A nanobody interface with a bacterial receiver domain

The target was a response regulator receiver domain-containing protein from Rhodobacterales. Its site centered on a helical stretch from V60 to R69, together with nearby helix, loop and strand residues. All structures and outcomes below are model predictions, plausible but untested by experiment.

Target sequence: MKALIVEDDPHLSFTWKETLEDTGFECFCVSSTKEATACALRARYDLYVLDLFVEDGNTVSLSDWIAIRHPGASILMVTGSGMFAQGDHTQVASGVSWLLRKPINVSDLAAVAEYLAGRSGREVSQHPA

Starting nanobody (the binder): QVQLVESGGGLVQAGGSLRLSCAASGRSISGNPAGWFRQAPGKEREFVAVVSEALGITDYAHSVKGRFTISRDNAKNTVYLQMNSLKPEDTAVYYCAVRVPLGYILRYTYWGQGTQVTVSS

Structure prediction before any mutation:
Amino acid sequence: MKALIVEDDPHLSFTWKETLEDTGFECFCVSSTKEATACALRARYDLYVLDLFVEDGNTVSLSDWIAIRHPGASILMVTGSGMFAQGDHTQVASGVSWLLRKPINVSDLAAVAEYLAGRSGREVSQHPA
Amino acid sequence: QVQLVESGGGLVQAGGSLRLSCAASGRSISGNPAGWFRQAPGKEREFVAVVSEALGITDYAHSVKGRFTISRDNAKNTVYLQMNSLKPEDTAVYYCAVRVPLGYILRYTYWGQGTQVTVSS
């Protein structure tokens, strides 16, 4: 399985990469929405780990595009903001999006990755509202 | 809530053209990415095309690139798929999808019910 990591802090990016590789992912790291968009246009990833804010803006529009372009892929959003509800597990049930707050516990990241690897891979299902 | 209704499908000879429409109601989809997918009998649903005004990009499945064009008319709250040089392998039910915000982070993908396209040889 392949993962794209979008994070402009190189220490976080490295830590997340090592964590996911230990679960069996092949990981690719970029630091901007522009680079991430280019990667997503060239290849499909099974998991997208998106820091909400990176050096060239926020990743919200990118996450929306990925969800249409690659509907079987999983999106893990990472935020430092406390203004959103913790554990948006309703998206988890749909298999499309996850939300984690910084600082990320690496065992939680590993658990998400193992859950995704245990699901036959590319489910496209999205429950209508 | 968003409802999506596809139209414009039908039977067409190979080499012909069709234009699919996806009319959205319930809320404006302006600024939200929209796409087309298809599912042939016995096959998994596959990506066809996507447009994102926010990113300023379009993308297509390799099998349709150069033959299909996605577009939108925000005044009509409608997404289009122009299909040219149609082939029998394009035969499928075509679905549109739109990703819209429900909150700042919470997003949802709405799907239409589909329109049949049949390309005869």

Both chains are numbered sequentially, without an antibody numbering scheme. Every replacement was made in the binder, and each candidate was built from the running best and compared with it.

Our calculations indicated that I57V+Y104F+Y108R favored complex formation, and this candidate became the running best. In CDR3, Y104 had packed only against target F84, whereas F104 also reached L52, F53 and V60, suggesting that this hydrophobic patch suited a ring without a hydroxyl. In CDR2, V57 kept target W65 but lost L41, while R108 in CDR3 gave up target A129. No replacement could be credited alone.

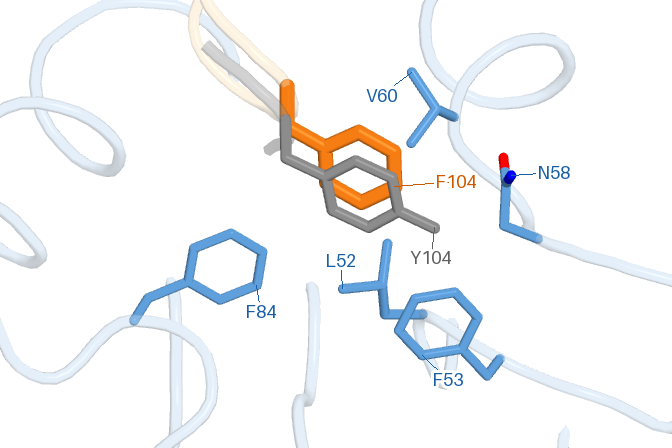
Y104F beside target L52, F53, V60 and F84, with the old side chain gray, the new one orange and target residues blue. Throughout, dashed lines are the polar contacts of just the one model drawn; the text goes by what most predictions agree on, which may be fewer bonds.

Against the running best, P33M+G35D+F104W was predicted to give a far poorer binder. M33 in CDR1 added target S61 and W65 to proline's contact with D64, and D35 scarcely reached I68. W104 kept target F53 but exchanged the rest of its patch for M83. The pose shifted, perhaps to accommodate the larger side chains.

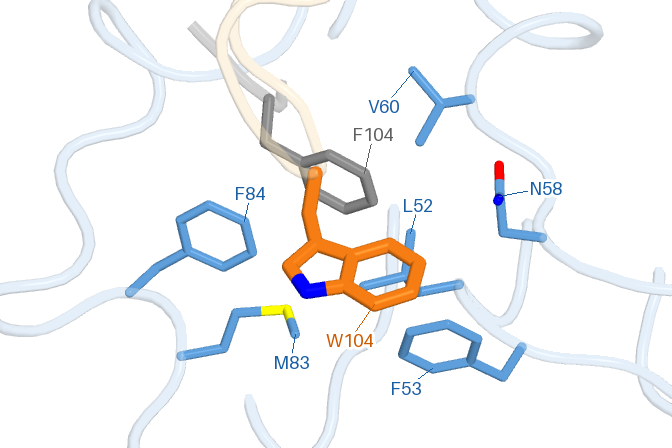
F104W with target L52, F53, V60, M83 and F84.

With D59L, recognition of the target was expected to deteriorate sharply. This CDR2 aspartate had formed a salt bridge with target R69. Leucine packed against R69 and W65 but offered no charge, so packing apparently could not substitute for the ion pair.

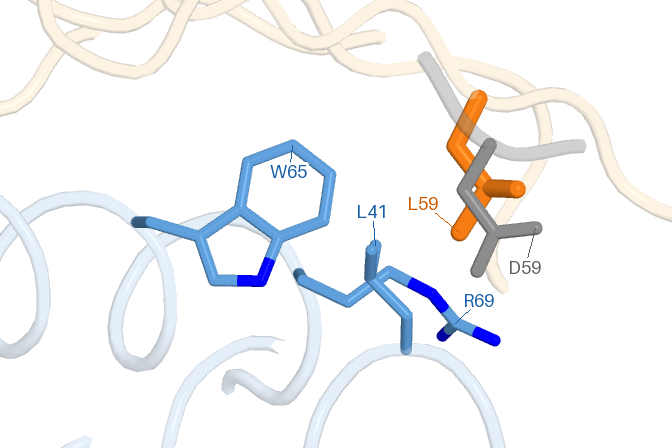
D59L with target L41, W65 and R69.

A54H+R99K+I105M was modelled as an affinity-reducing change. In CDR3, K99 preserved arginine's packing against target D64, A67 and I68 but lost the salt bridge to D64, a plausible cost. M105 traded target L52 for M77, and position 54 in CDR2 remained marginal to target S61.

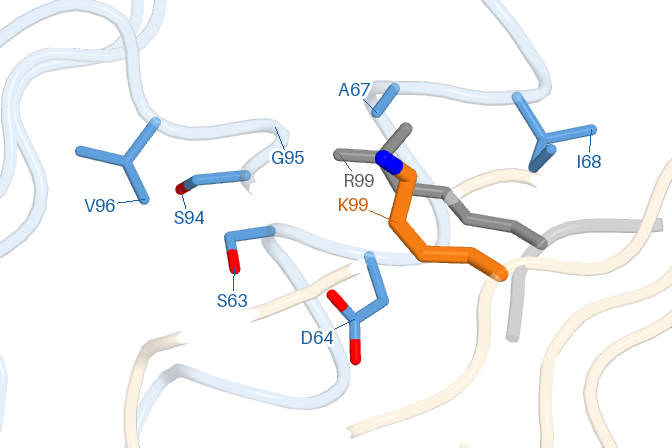
R99K with target D64, A67 and I68.

The calculations indicated that V50K strongly disfavored complex formation. This CDR2 valine had rested against target W65, I68 and R69, and the variant could not be placed reliably. A long cation probably fitted badly on a largely hydrophobic surface beside an arginine.

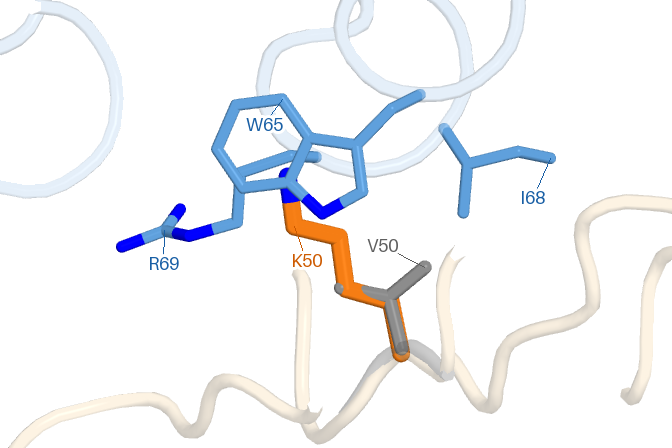
V50K, overlaid on the earlier design's pose, with target W65, I68 and R69.

L55S+R99K+I105L was predicted to leave the binder much poorer than the running best. L55 in CDR2 had covered target S61, L62 and W65, whereas serine made no lasting contact. K99 again lacked the bridge to target D64, and L105 exchanged target L52 for M77 and L99. The lost packing and ion pair may both have contributed.

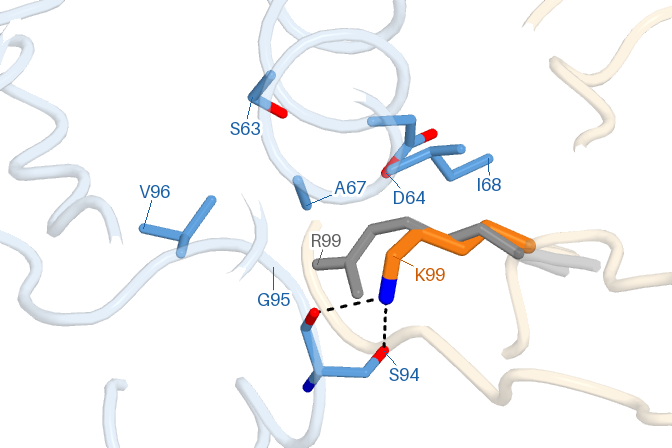
R99K with target D64, A67 and I68.

Recognition was expected to deteriorate markedly with F104W+L106I+R107K, all in CDR3. W104 lost target V60 and gained M83, while I106 reached V92. K107 retained arginine's salt bridge to target D64 and added contacts with A93 and S94. The contacts did not clearly explain the loss, although both candidates carrying W104 had fared badly.

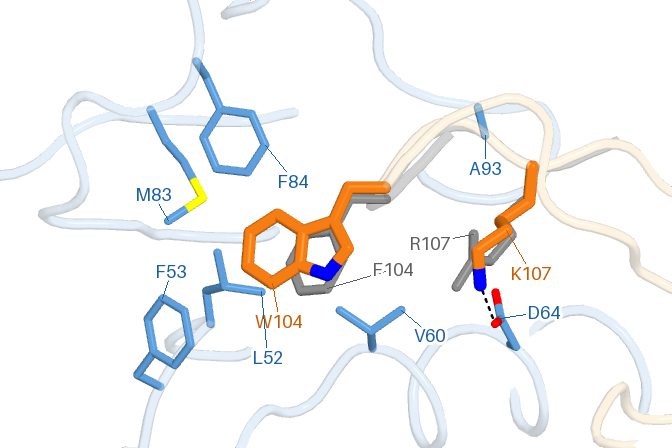
F104W+R107K with target L52, F53, V60, D64, M83, F84 and A93.

R108E was computed to be roughly affinity-neutral and was not retained. Neither side chain held a stable contact with the target, which probably explained why reversing the charge mattered so little.

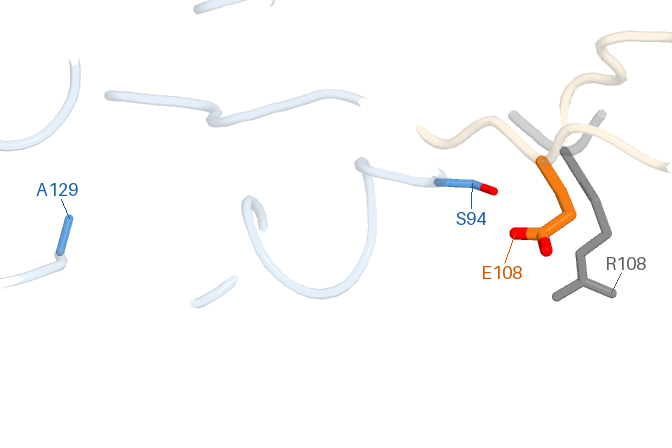
R108E with target S94 and A129.

Our calculations showed R107Q strongly disfavoring complex formation. Glutamine still packed against target D64 but could not form a salt bridge. New contacts from binder residues 99, 105 and 106 evidently did not compensate.

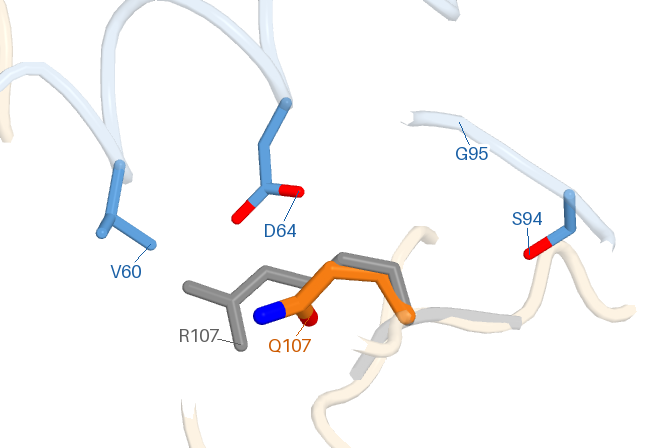
R107Q with target V60, D64, S94 and G95.

Against the running best, R107T was predicted to yield a poorer binder. Threonine replaced the salt bridge to target D64 with a hydrogen bond. That bond may have made the penalty smaller than with glutamine, but neither neutral residue matched arginine.

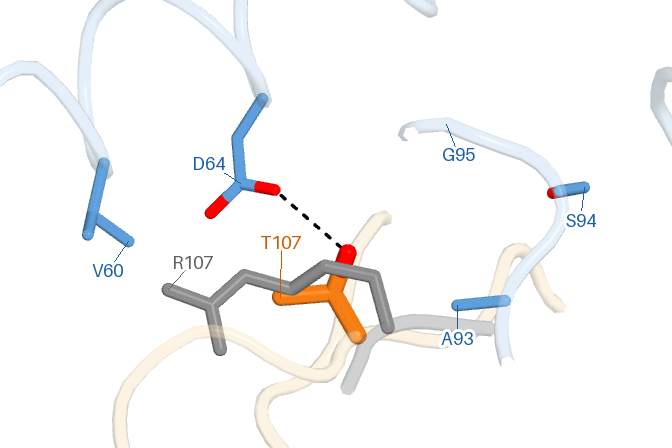
R107T with target V60, D64, A93 and S94.

With A54S+V57I+D59S, recognition was expected to worsen greatly. S54 gained a hydrogen bond to target S61 and I57 recovered L41, but S59 offered R69 only a hydrogen bond. Given the result for D59L, the missing salt bridge was the likeliest cause.

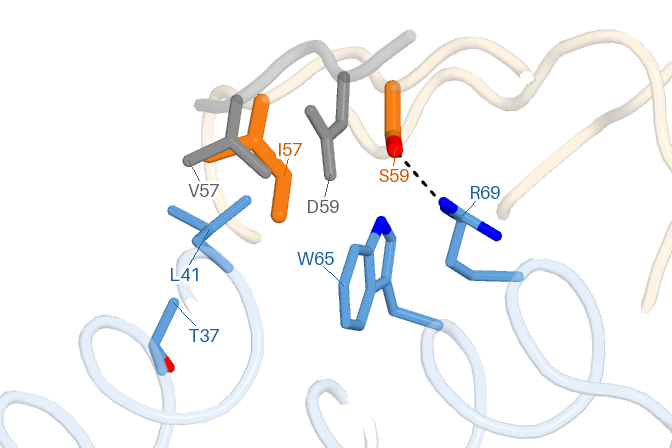
V57I+D59S with target T37, L41, W65 and R69.

L55T+D59Y+R99S was modelled as a strongly affinity-reducing change. No dependable pose emerged, so the new contacts were unknown. The candidate shortened the leucine covering target L62 and W65 and removed the charges paired with R69 and D64, any of which could have mattered.

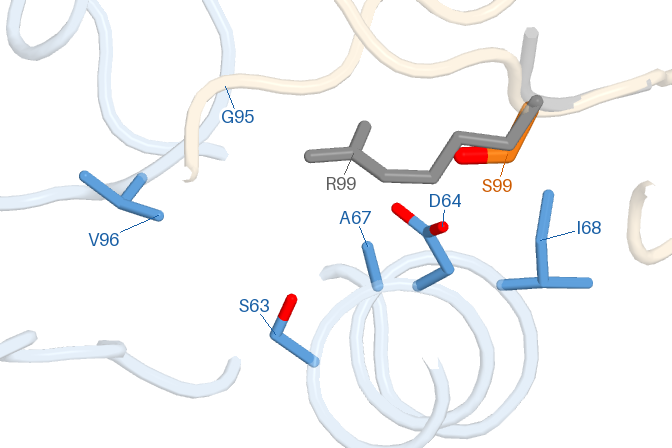
R99S, overlaid on the earlier design's pose, with target D64, A67 and I68.

The calculations indicated that D59E+I105P+L106I was about neutral toward complex formation, and the running best stood. E59 preserved the salt bridge to target R69 and also reached L41, consistent with charge mattering more than length here. P105 kept target F84 while exchanging L52 for L99, and I106 stayed peripheral.

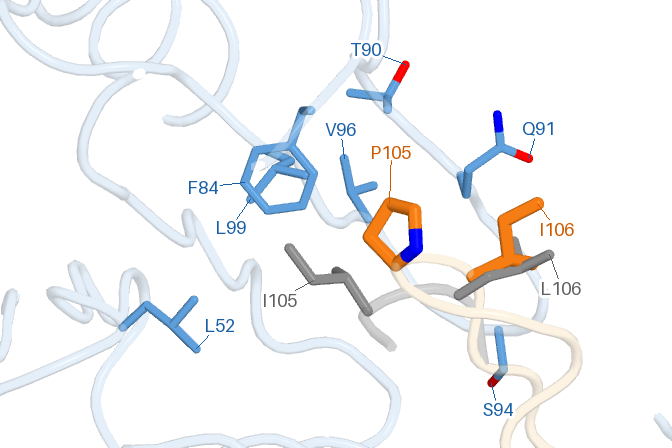
I105P+L106I with target L52, F84, T90, Q91 and L99.

L55G was predicted to make the binder poorer than the running best. Without a side chain, the position lost its packing on target S61, L62 and W65. This isolated replacement suggested that the leucine's nonpolar bulk was useful.

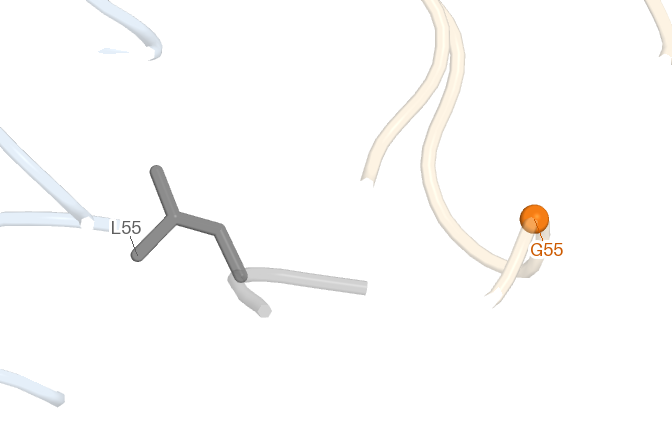
L55G, with the old binder overlaid on the new pose and no target residue near enough to draw.

Recognition was expected to decline with A97E+R99Q+L106P, all in CDR3. Q99 kept its packing on target D64 and I68 but lost A67 and the salt bridge. E97, like alanine, only grazed target I68, and P106 had no persistent contact. The broken ion pair was again a possible cause, though it was not isolated.

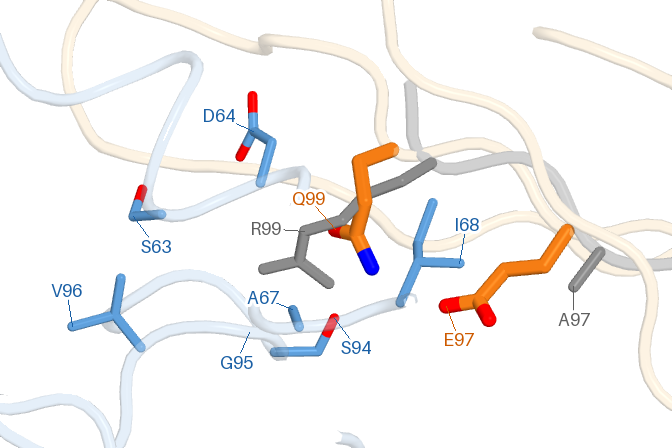
R99Q+A97E with target D64, A67 and I68.

P33V was computed to be an affinity-enhancing change and became the running best. Proline had packed only against target D64, whereas valine also met W65 and I68. A compact, branched side chain appeared to fit this helix face well; the longer methionine had been tried only alongside other replacements.

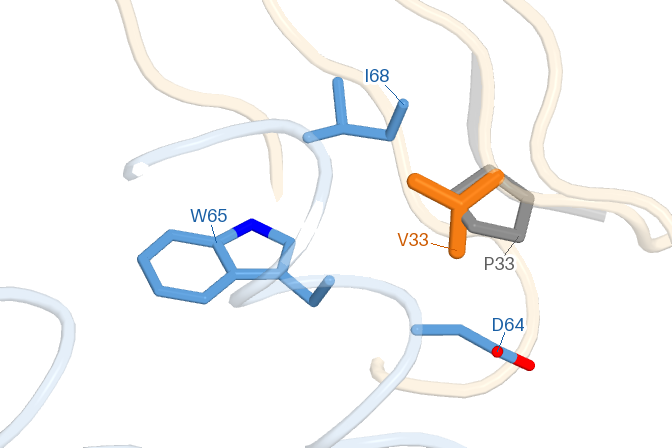
P33V with target D64, W65 and I68.

Our calculations indicated that S52D was essentially neutral toward complex formation, and it was not adopted. This CDR2 serine had hardly touched target W65. Aspartate packed against it but formed no salt bridge, and the added contact brought no clear benefit.

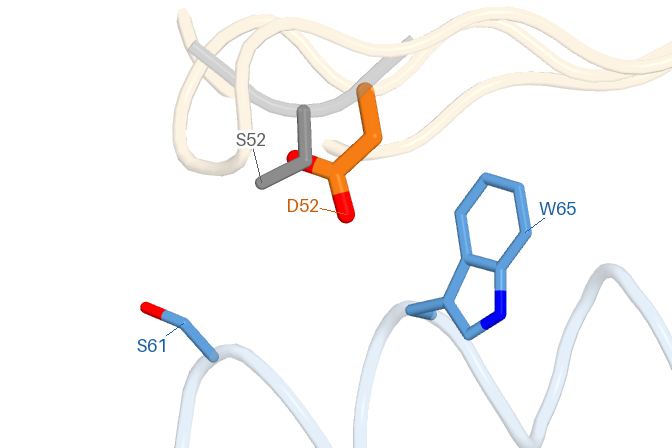
S52D with target S61 and W65.

The best design overall carried P33V+I57V+Y104F+Y108R. It was predicted to bind better than the starting nanobody, with a confidently modelled interface.

Final sequence: QVQLVESGGGLVQAGGSLRLSCAASGRSISGNVAGWFRQAPGKEREFVAVVSEALGVTDYAHSVKGRFTISRDNAKNTVYLQMNSLKPEDTAVYYCAVRVPLGFILRRTYWGQGTQVTVSS

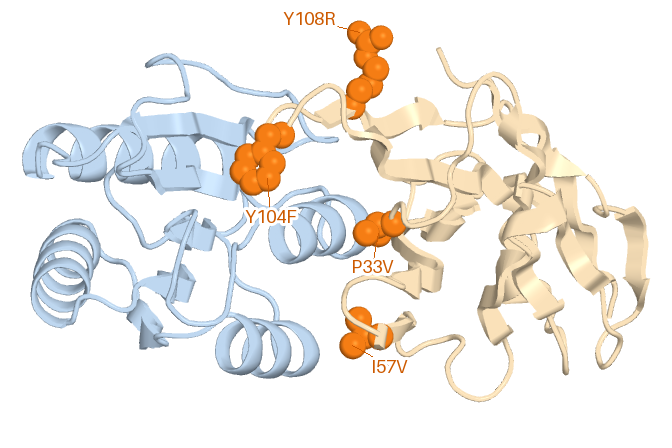
The final complex, with the target pale blue, the binder pale orange and side chains differing from the start shown as orange spheres.

Taken together, the predictions favored hydrophobic coverage of the target helix, flanked by complementary charges. Binder V33, V50, L55 and V57 gathered around target W65, with framework F37 and F47 resting on I68, P71 and R69. Target R69 called for an acid at binder position 59, either aspartate or apparently glutamate. Target D64 was best served by arginine at 107 and probably at 99, although the latter was never replaced alone. Phenylalanine at 104, beside I105, suited the target patch of L52, F53, V60 and F84, while binder positions 52 and 108 tolerated an acid. The predictions argued against neutralizing the salt bridges, placing lysine at 50, shrinking L55 and, less certainly, enlarging 104 to tryptophan.